# Designing an antibody Fv against Acinetobacter baylyi ClpS

This site on ClpS, the adapter protein of the ATP-dependent Clp protease from Acinetobacter baylyi, posed a mixed chemical problem. Methionines, leucines and tyrosines lay beside acidic side chains and exposed backbone, so a binder had to cover nonpolar surface without stranding the polar groups around it. All structures and binding effects described here were computed rather than measured.

Target sequence: MGDSQSDEPEGDIAVQTAPPELKRPPLYAVVLLNDDYTPMDFVIEILQQYFALNLDQATQVMLTVHYEGKGVAGVYPRDIAETKANQVNNYARSQGHPLLCQIEPKD

Starting Fv: VH: QVQLVQSGAEVKKPGASVKVSCKGSGYTSTGGLIHWVRQAPGQRLEWIGEIFMFAGVTKYNQKFKGRVTLTVDISASTAYMELSSLRSEDTAVYYCARVGFGNRTGIWGQGTLVTVSS VL: DVVMTQSPLSLPVTPGEPASISCRSSQSLLRSNGSSNLNWYLQKPGQSPQLLIYGASKRASGVPDRFSGSGSGTDFTLKISRVEAEDVGVYYCMQLSLESSTFGQGTKVEIK

Predicted starting complex, target first:
Amino acid sequence: MGDSQSDEPEGDIAVQTAPPELKRPPLYAVVLLNDDYTPMDFVIEILQQYFALNLDQATQVMLTVHYEGKGVAGVYPRDIAETKANQVNNYARSQGHPLLCQIEPKD
Amino acid sequence: QVQLVQSGAEVKKPGASVKVSCKGSGYTSTGGLIHWVRQAPGQRLEWIGEIFMFAGVTKYNQKFKGRVTLTVDISASTAYMELSSLRSEDTAVYYCARVGFGNRTGIWGQGTLVTVSS
Amino acid sequence: DVVMTQSPLSLPVTPGEPASISCRSSQSLLRSNGSSNLNWYLQKPGQSPQLLIYGASKRASGVPDRFSGSGSGTDFTLKISRVEAEDVGVYYCMQLSLESSTFGQGTKVEIK
């Protein structure tokens, strides 16, 4: 009686007219917001440490934050994006910086 | 006290190159952007380019691209601007300016007169 | 390329009177945080430029409160509420962007 022990006993299996499409989880952008106080080299450190960007990639994101007001550090499923934003915000505060990291739905 | 100190005046012939230095002092090592700006006699300020000192990443005014090279020596807290194939119209005062901790402070070097004459 | 246009180009003033300088951008300077990436500089005779205003409206450190900046997007104004003799020189607006930076033509302020 595997059907009584399973949470999948409905007729979903009976509907197999085509191969299932790959399902992408909803994605969220992790963004950094510009402020007048956080040092540029600290933003580089964040991008390398938490987003695995190399120096050139991190510099380009940092300059986008500086000149355009915000920049995307990475794109992840929601729970991972939330974890990264929390880690960045906690680290920035521990170092005395007001840097703000948020998540946004990727359109 | 935060300062940018530039190298001294230069006299060059047409076709030569010039390299101007800009040494920073009195700030705590945060990476910053160094802008290079020139002013010909009686003329407006003209932006040449910028360099991010920490990574050496550059951006140039297209007017000067191909003749200007911006570099940095991080250990010496010094930025350099080299302008090649000099012409008489390149006679100007050349400034460096640091955009540092946010945009709240503007620090300019004292300027370097470059005179190009035959 | 972003073109910055100042007016007037020459502004004779009487000490104690207000002064106003306009700067217009060919493209919007508005950033995603609602600020505009526009600076004002004063170059006094024989000196290097000095920063007065950043982010269109924020006074730089040590700048007297008689200087104020306003505007957003494409239209910007620098005001001096009461001109002093030490305020003479050339005022420049400057846009700063990821692609390039550009100065206006300058506005020469002088005592008449």

Binder residues are marked HC (heavy chain) or LC (light chain), and unmarked residues belong to ClpS. Numbering is sequential along each chain.

## HC lysine 59 to methionine

One would expect this mutant to bind ClpS about as tightly as the starting design. HC Lys59, in CDR-H2, only grazed the target's Tyr67, and methionine did the same. The charge at this peripheral position appeared to matter little, and the starting design remained the running best.

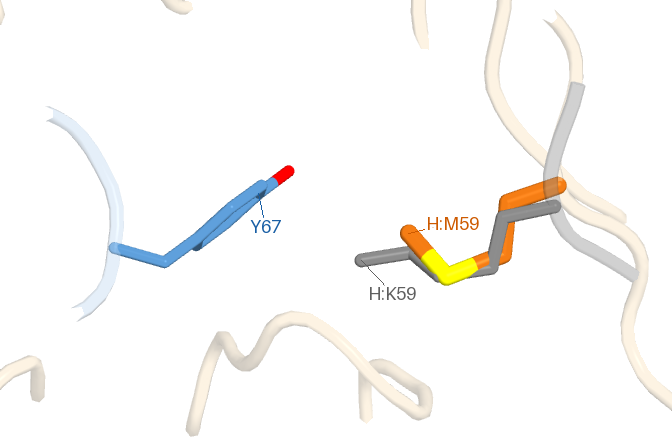
HC lysine 59 to methionine is shown beside Tyr67, with the old side chain gray, the new one orange and the target blue. Each close-up shows one of several predicted models, with close polar atoms joined by dashes; some don't hold up in repeat predictions, and the text doesn't count them.

## HC arginine 104 to lysine

Predicted affinity after this edit was essentially unaltered. HC Arg104, in CDR-H3, lay against Asp36 and Tyr37, whereas lysine kept the positive charge but met only Tyr37. The broader guanidinium group seemed dispensable, but the edit was not adopted on its own.

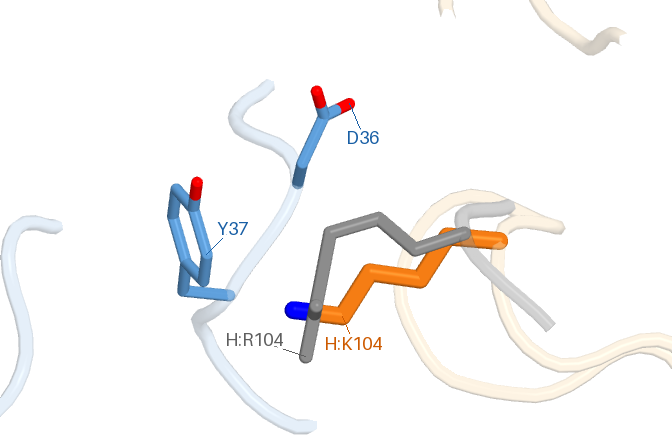
HC arginine 104 to lysine is shown with Asp36 and Tyr37.

## HC glycine 31 to serine, phenylalanine 54 to leucine, arginine 104 to lysine and glycine 106 to threonine

With these edits in place, modelled binding was stronger than for the running best. HC Ser31, in CDR-H1, made a backbone hydrogen bond to Asp41, which glycine had only brushed. HC Leu54 kept the phenylalanine's contact with Ile44 but, in this model, not those with Asp41 and Leu55. HC Lys104 hydrogen-bonded to Tyr37, and HC position 106 had no steady contact before or after.

The new hydrogen bonds may have helped, although lysine alone had been neutral and no single edit could be credited. All four were carried forward.

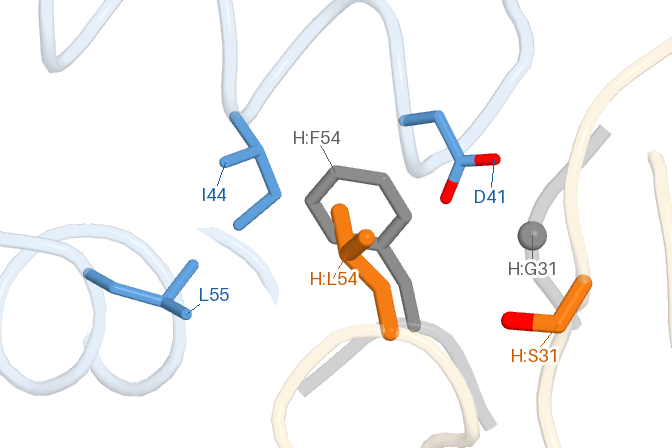
HC phenylalanine 54 to leucine and glycine 31 to serine are shown with Asp41, Ile44 and Leu55.

## HC threonine 105 to histidine

One would expect this mutant to bind more tightly than the running best. HC Thr105 had no steady target contact, and histidine only skimmed Asp36 and Tyr37. Nearby, however, HC Phe101 left Pro39 and settled against Asn34, Asp35 and Val43. The histidine probably acted indirectly, by changing how CDR-H3 presented that ring. It was kept.

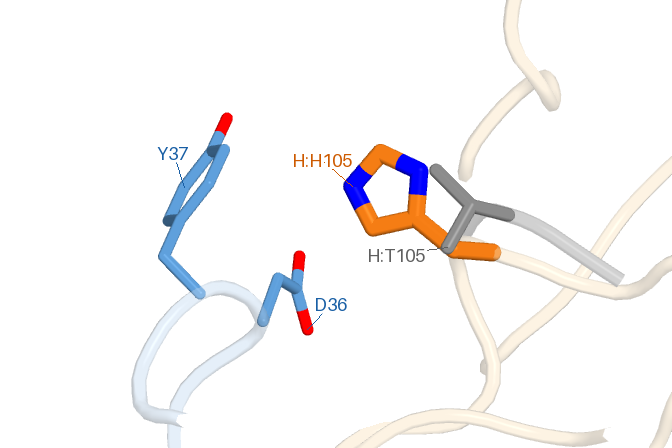
HC threonine 105 to histidine is shown with Asp36 and Tyr37.

## HC threonine 30, leucine 54 and glycine 102, each to tyrosine

Predicted affinity for this mutant was severely compromised. HC Tyr30 lost the threonine's hydrogen bond to Asp41, and HC Tyr54 held Leu55 but released Ile44. HC Tyr102 leaned on Tyr37 in place of the glycine's backbone hydrogen bond to His66, while HC Phe101 slipped off Asn34 and Asp35. The added rings may have been too bulky together, and they were discarded.

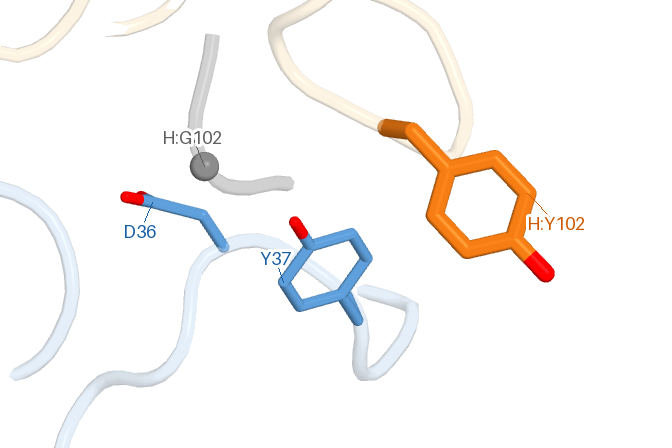
HC glycine 102 to tyrosine is shown near Asp36 and Tyr37, with the old binder laid onto the new pose.

## HC valine 57 to asparagine and histidine 105 to isoleucine, with LC arginine 31 to asparagine

With these edits, computed binding was weaker than for the running best. HC Asn57 kept the valine's contact with Thr59 and added a hydrogen bond to Gln60. HC Ile105 lost the histidine's light touch on Asp36 and Tyr37, and LC Asn31 stayed on Glu68 without the arginine's bond to the His66 backbone. HC Phe101 left Asn34, Asp35 and Thr38. That shift fitted a supporting role for HC His105 without proving it, and none of the edits was kept.

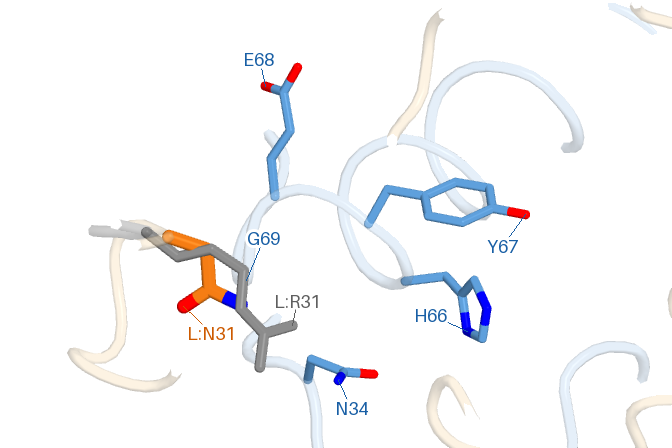
LC arginine 31 to asparagine is shown with Asn34, His66, Tyr67, Glu68 and Gly69.

## HC serine 31 to arginine, histidine 35 to leucine and phenylalanine 52 to tyrosine

One would expect this mutant to bind far more weakly than the running best. HC Arg31 turned the serine's contact with Asp41 into a salt bridge, HC Leu35 lost a glancing contact with Tyr67, and HC Tyr52 met Met40, Ile44, Thr59 and Met62 just as phenylalanine had. These contacts did not explain so large a drop. A hydroxyl in nonpolar surroundings, or disturbed packing around HC position 35, might have contributed. The set was dropped.

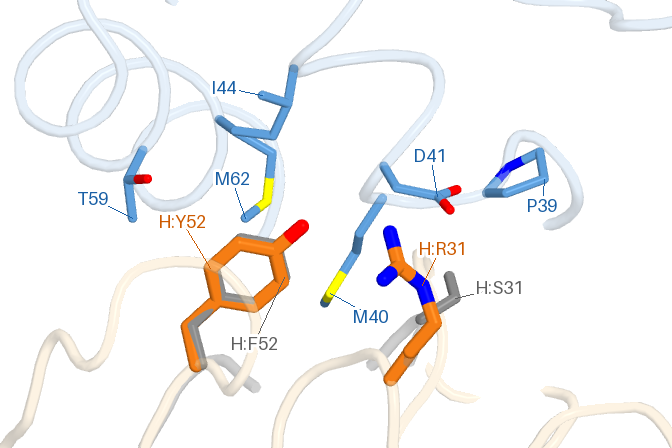
HC phenylalanine 52 to tyrosine and serine 31 to arginine are shown with Met40, Asp41, Ile44, Thr59 and Met62.

## LC arginine 31 to tryptophan

Modelled affinity was effectively unaltered. Both side chains rested on Glu68, and the hydrogen bond from this CDR-L1 position moved from the His66 backbone to that of Tyr67. A positive charge was apparently unnecessary here despite the neighbouring acid. The running best kept its arginine.

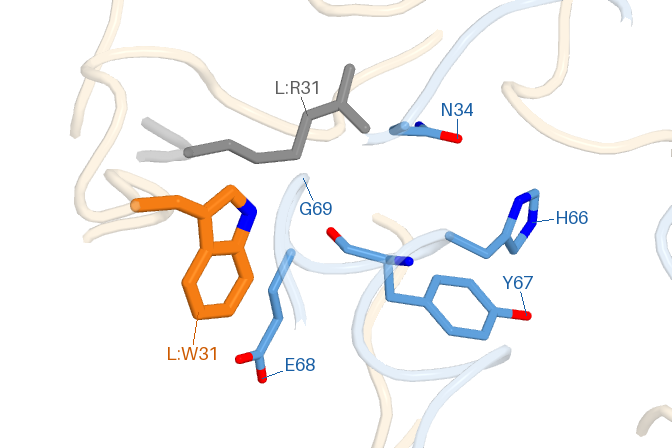
LC arginine 31 to tryptophan is shown with Asn34, His66, Tyr67, Glu68 and Gly69.

## HC glycine 102 to arginine

With arginine in place, predicted binding was weaker than for the running best. HC Gly102 had bonded to His66 through its backbone. Arginine hydrogen-bonded to Asn34, His66 and the backbones of Asp35 and Thr38, and lay against Asp36. Yet HC Phe101 came away from Asn34 and Asp35, and HC Leu54 from Ile44. The new bonds probably did not repay the displaced packing and the cost of desolvating a charge. Glycine stayed.

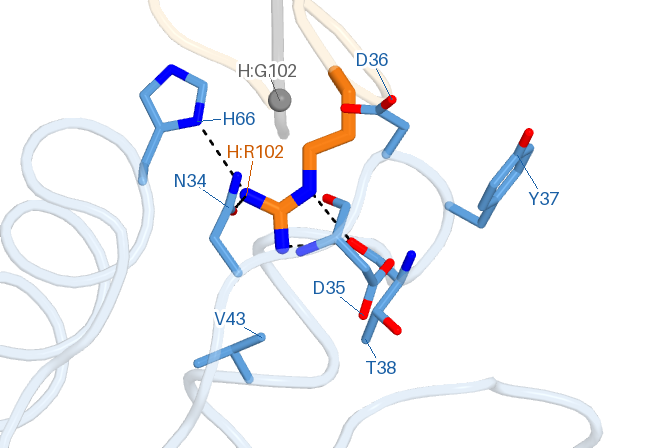
HC glycine 102 to arginine is shown with Asn34 through Thr38 and His66, with the old binder laid onto the new pose.

## HC threonine 30 to lysine, leucine 33 to threonine and valine 99 to leucine

One would expect much weaker binding from this mutant than from the running best. HC Leu33 had spanned Met40, Leu63 and Tyr67, but the shorter, more polar threonine reached only Met40. HC Lys30 gave up the hydrogen bond to Asp41, and HC Leu99 lost the valine's faint contacts with Met40 and His66. HC Phe101 also left Asn34, Asp35 and Thr38. Reduced hydrophobic coverage was a plausible cause, though the edits were not separated. All were set aside.

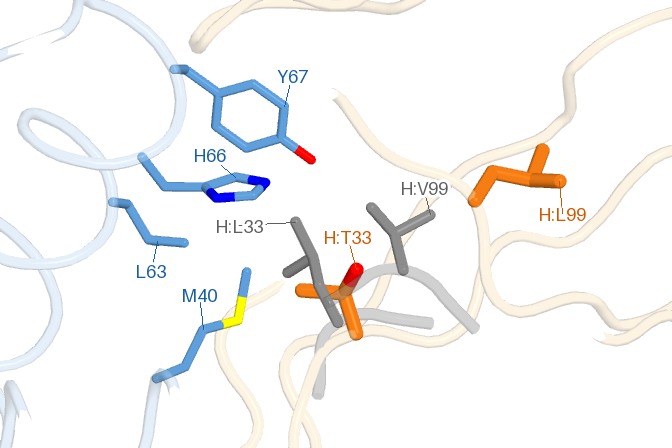
HC leucine 33 to threonine and valine 99 to leucine are shown with Met40, Leu63, His66 and Tyr67.

## LC serine 32 to leucine, asparagine 33 to aspartate and leucine 96 to aspartate

Computed affinity for this mutant was improved. LC Ser32 had hydrogen-bonded to the Glu68 backbone, whereas leucine bonded to Glu68 through its own backbone and laid its side chain along Glu68 and Lys70. LC Asp33 also paired backbones with Glu68 and pressed on Gly69, which asparagine had scarcely reached. LC Asp96, in CDR-L3, kept the leucine's contact with Tyr67.

Neither aspartate formed a salt bridge with ClpS, so closer seating of CDR-L1 seemed a likelier explanation than charge pairing. The three edits entered the running best together.

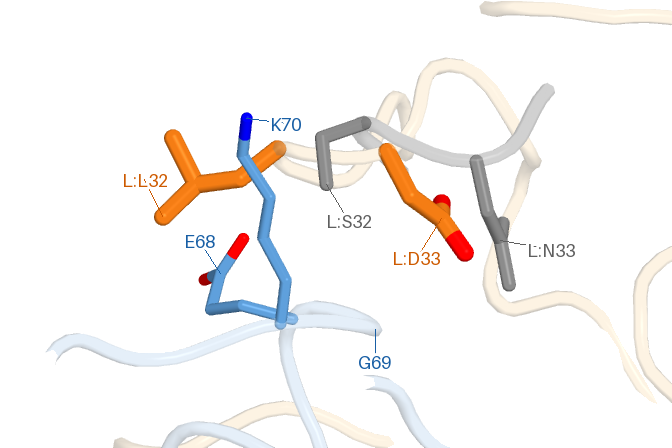
LC serine 32 to leucine and asparagine 33 to aspartate are shown with Glu68, Gly69 and Lys70.

## HC serine 31 to asparagine, phenylalanine 52 to leucine and histidine 105 to tyrosine, with LC arginine 31 to asparagine

With these edits in place, expected binding was about the same as for the running best. HC Asn31 traded Asp41 for Pro39 and the Met40 backbone. HC Leu52 kept Met62 but lost Met40, Ile44 and Thr59, while HC Tyr105 sat on Tyr37 as histidine had. LC Asn31 stayed on Glu68 and added a bond to the Tyr67 backbone. New polar contacts may have offset the lost packing. The running best was unchanged.

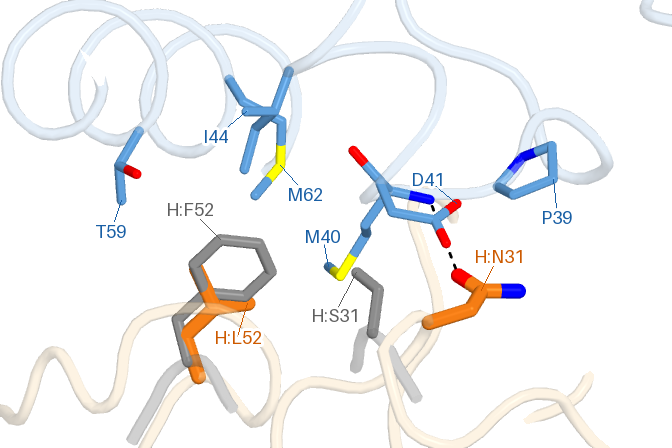
HC phenylalanine 52 to leucine and serine 31 to asparagine are shown with Pro39, Met40, Asp41, Ile44, Thr59 and Met62.

## HC glutamate 50 to isoleucine, phenylalanine 52 to lysine and valine 99 to tryptophan, with LC leucine 98 to tryptophan

One would expect this mutant to bind far more weakly than the running best. It could not be placed reliably on ClpS, so its contacts were unknown. The edits removed the HC Glu50 hydrogen bond to Tyr67 and put a charge where HC Phe52 had covered nonpolar surface. They also enlarged HC Val99, near Met40 and His66, and LC Leu98, which had fitted against Leu63, Thr64 and Tyr67. Any of these could have hurt, and none was retained.

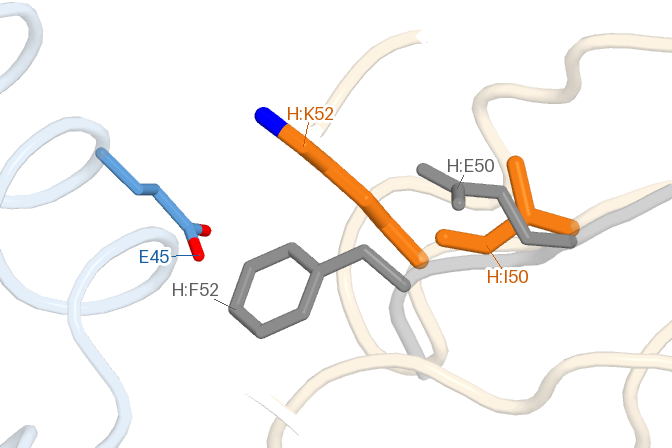
HC phenylalanine 52 to lysine and glutamate 50 to isoleucine are shown with the target's Glu45, with the old binder laid onto the new pose.

## HC lysine 59 to leucine, with LC leucine 32 to histidine, asparagine 37 to tryptophan and tyrosine 54 to isoleucine

Predicted affinity was heavily compromised. LC His32 lost the leucine's hold on Glu68 and Lys70, and LC Trp37 lacked the asparagine's bond to the Tyr67 backbone. In the framework, LC Ile54 gave up the tyrosine's packing and hydrogen bond with Asp36. HC Leu59 lost only a marginal contact with Tyr67, so the LC losses seemed the more probable cause. The running best stood.

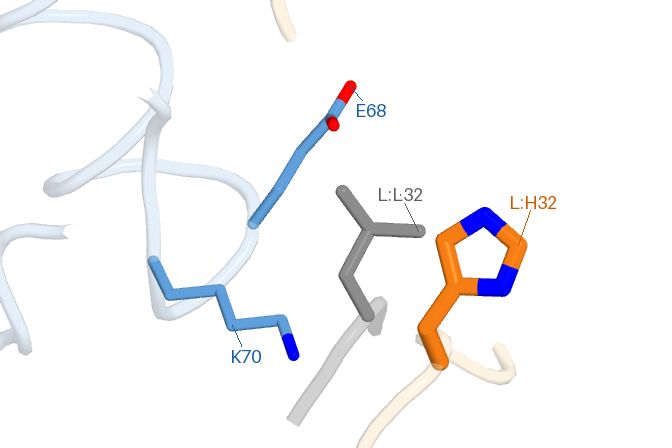
LC leucine 32 to histidine is shown with Glu68 and Lys70.

## LC serine 97 to threonine

With threonine in place, modelled binding was about the same as for the running best. Both residues merely brushed Tyr67 from CDR-L3. Some contacts shifted elsewhere, but the extra methyl group appeared to be tolerated without benefit, and serine stayed.

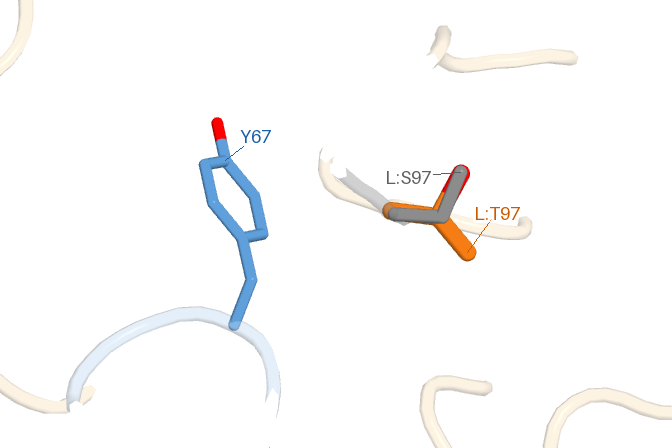
LC serine 97 to threonine is shown beside Tyr67.

## The edits carried forward

The best design overall carried HC Ser31, Leu54, Lys104, His105 and Thr106, together with LC Leu32, Asp33 and Asp96. It was predicted to bind far better than the starting Fv, and its interface was modelled with confidence.

Final Fv: VH: QVQLVQSGAEVKKPGASVKVSCKGSGYTSTSGLIHWVRQAPGQRLEWIGEIFMLAGVTKYNQKFKGRVTLTVDISASTAYMELSSLRSEDTAVYYCARVGFGNKHTIWGQGTLVTVSS VL: DVVMTQSPLSLPVTPGEPASISCRSSQSLLRLDGSSNLNWYLQKPGQSPQLLIYGASKRASGVPDRFSGSGSGTDFTLKISRVEAEDVGVYYCMQDSLESSTFGQGTKVEIK

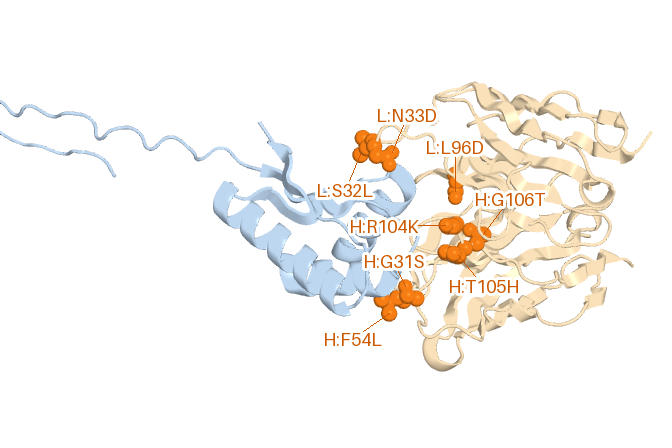
The whole final complex is shown with ClpS pale blue, the binder pale orange and the side chains that differ from the start as orange spheres.

## What ClpS wanted from a binder

The predictions favored a hydrophobic centre. HC Phe101, never itself edited, lay among Met40, Val43, Met62, Val65 and Leu99 and against Asn34, Asp35 and Thr38. It appeared best supported by glycine at HC 102 and histidine at HC 105, where tyrosine was also tolerated in combination. HC Leu33 and LC Leu98 covered Leu63 and Tyr67, while HC Phe52 and HC Leu54 covered Ile44. HC 52 seemed to prefer a nonpolar side chain, although it was only ever edited alongside other positions.

Around that centre, the predictions favored close hydrogen bonding: HC Ser31 with Asp41, HC Glu50 and LC Asn37 with Tyr67, HC Lys104 with Tyr37, LC Tyr54 with Asp36, and the backbones of LC Leu32 and LC Asp33 with Glu68. HC 59, LC 31 and LC 97 each accepted a substitution with little predicted effect.

The models argued against bulk at HC 102 and against combinations that shortened HC Leu33, made HC 52 polar or stripped the LC of its hydrogen bonds. Adding positive charge near the target's acids brought no predicted gain in the mutants that tried it. The favored designs added polar contacts while leaving the hydrophobic centre seated.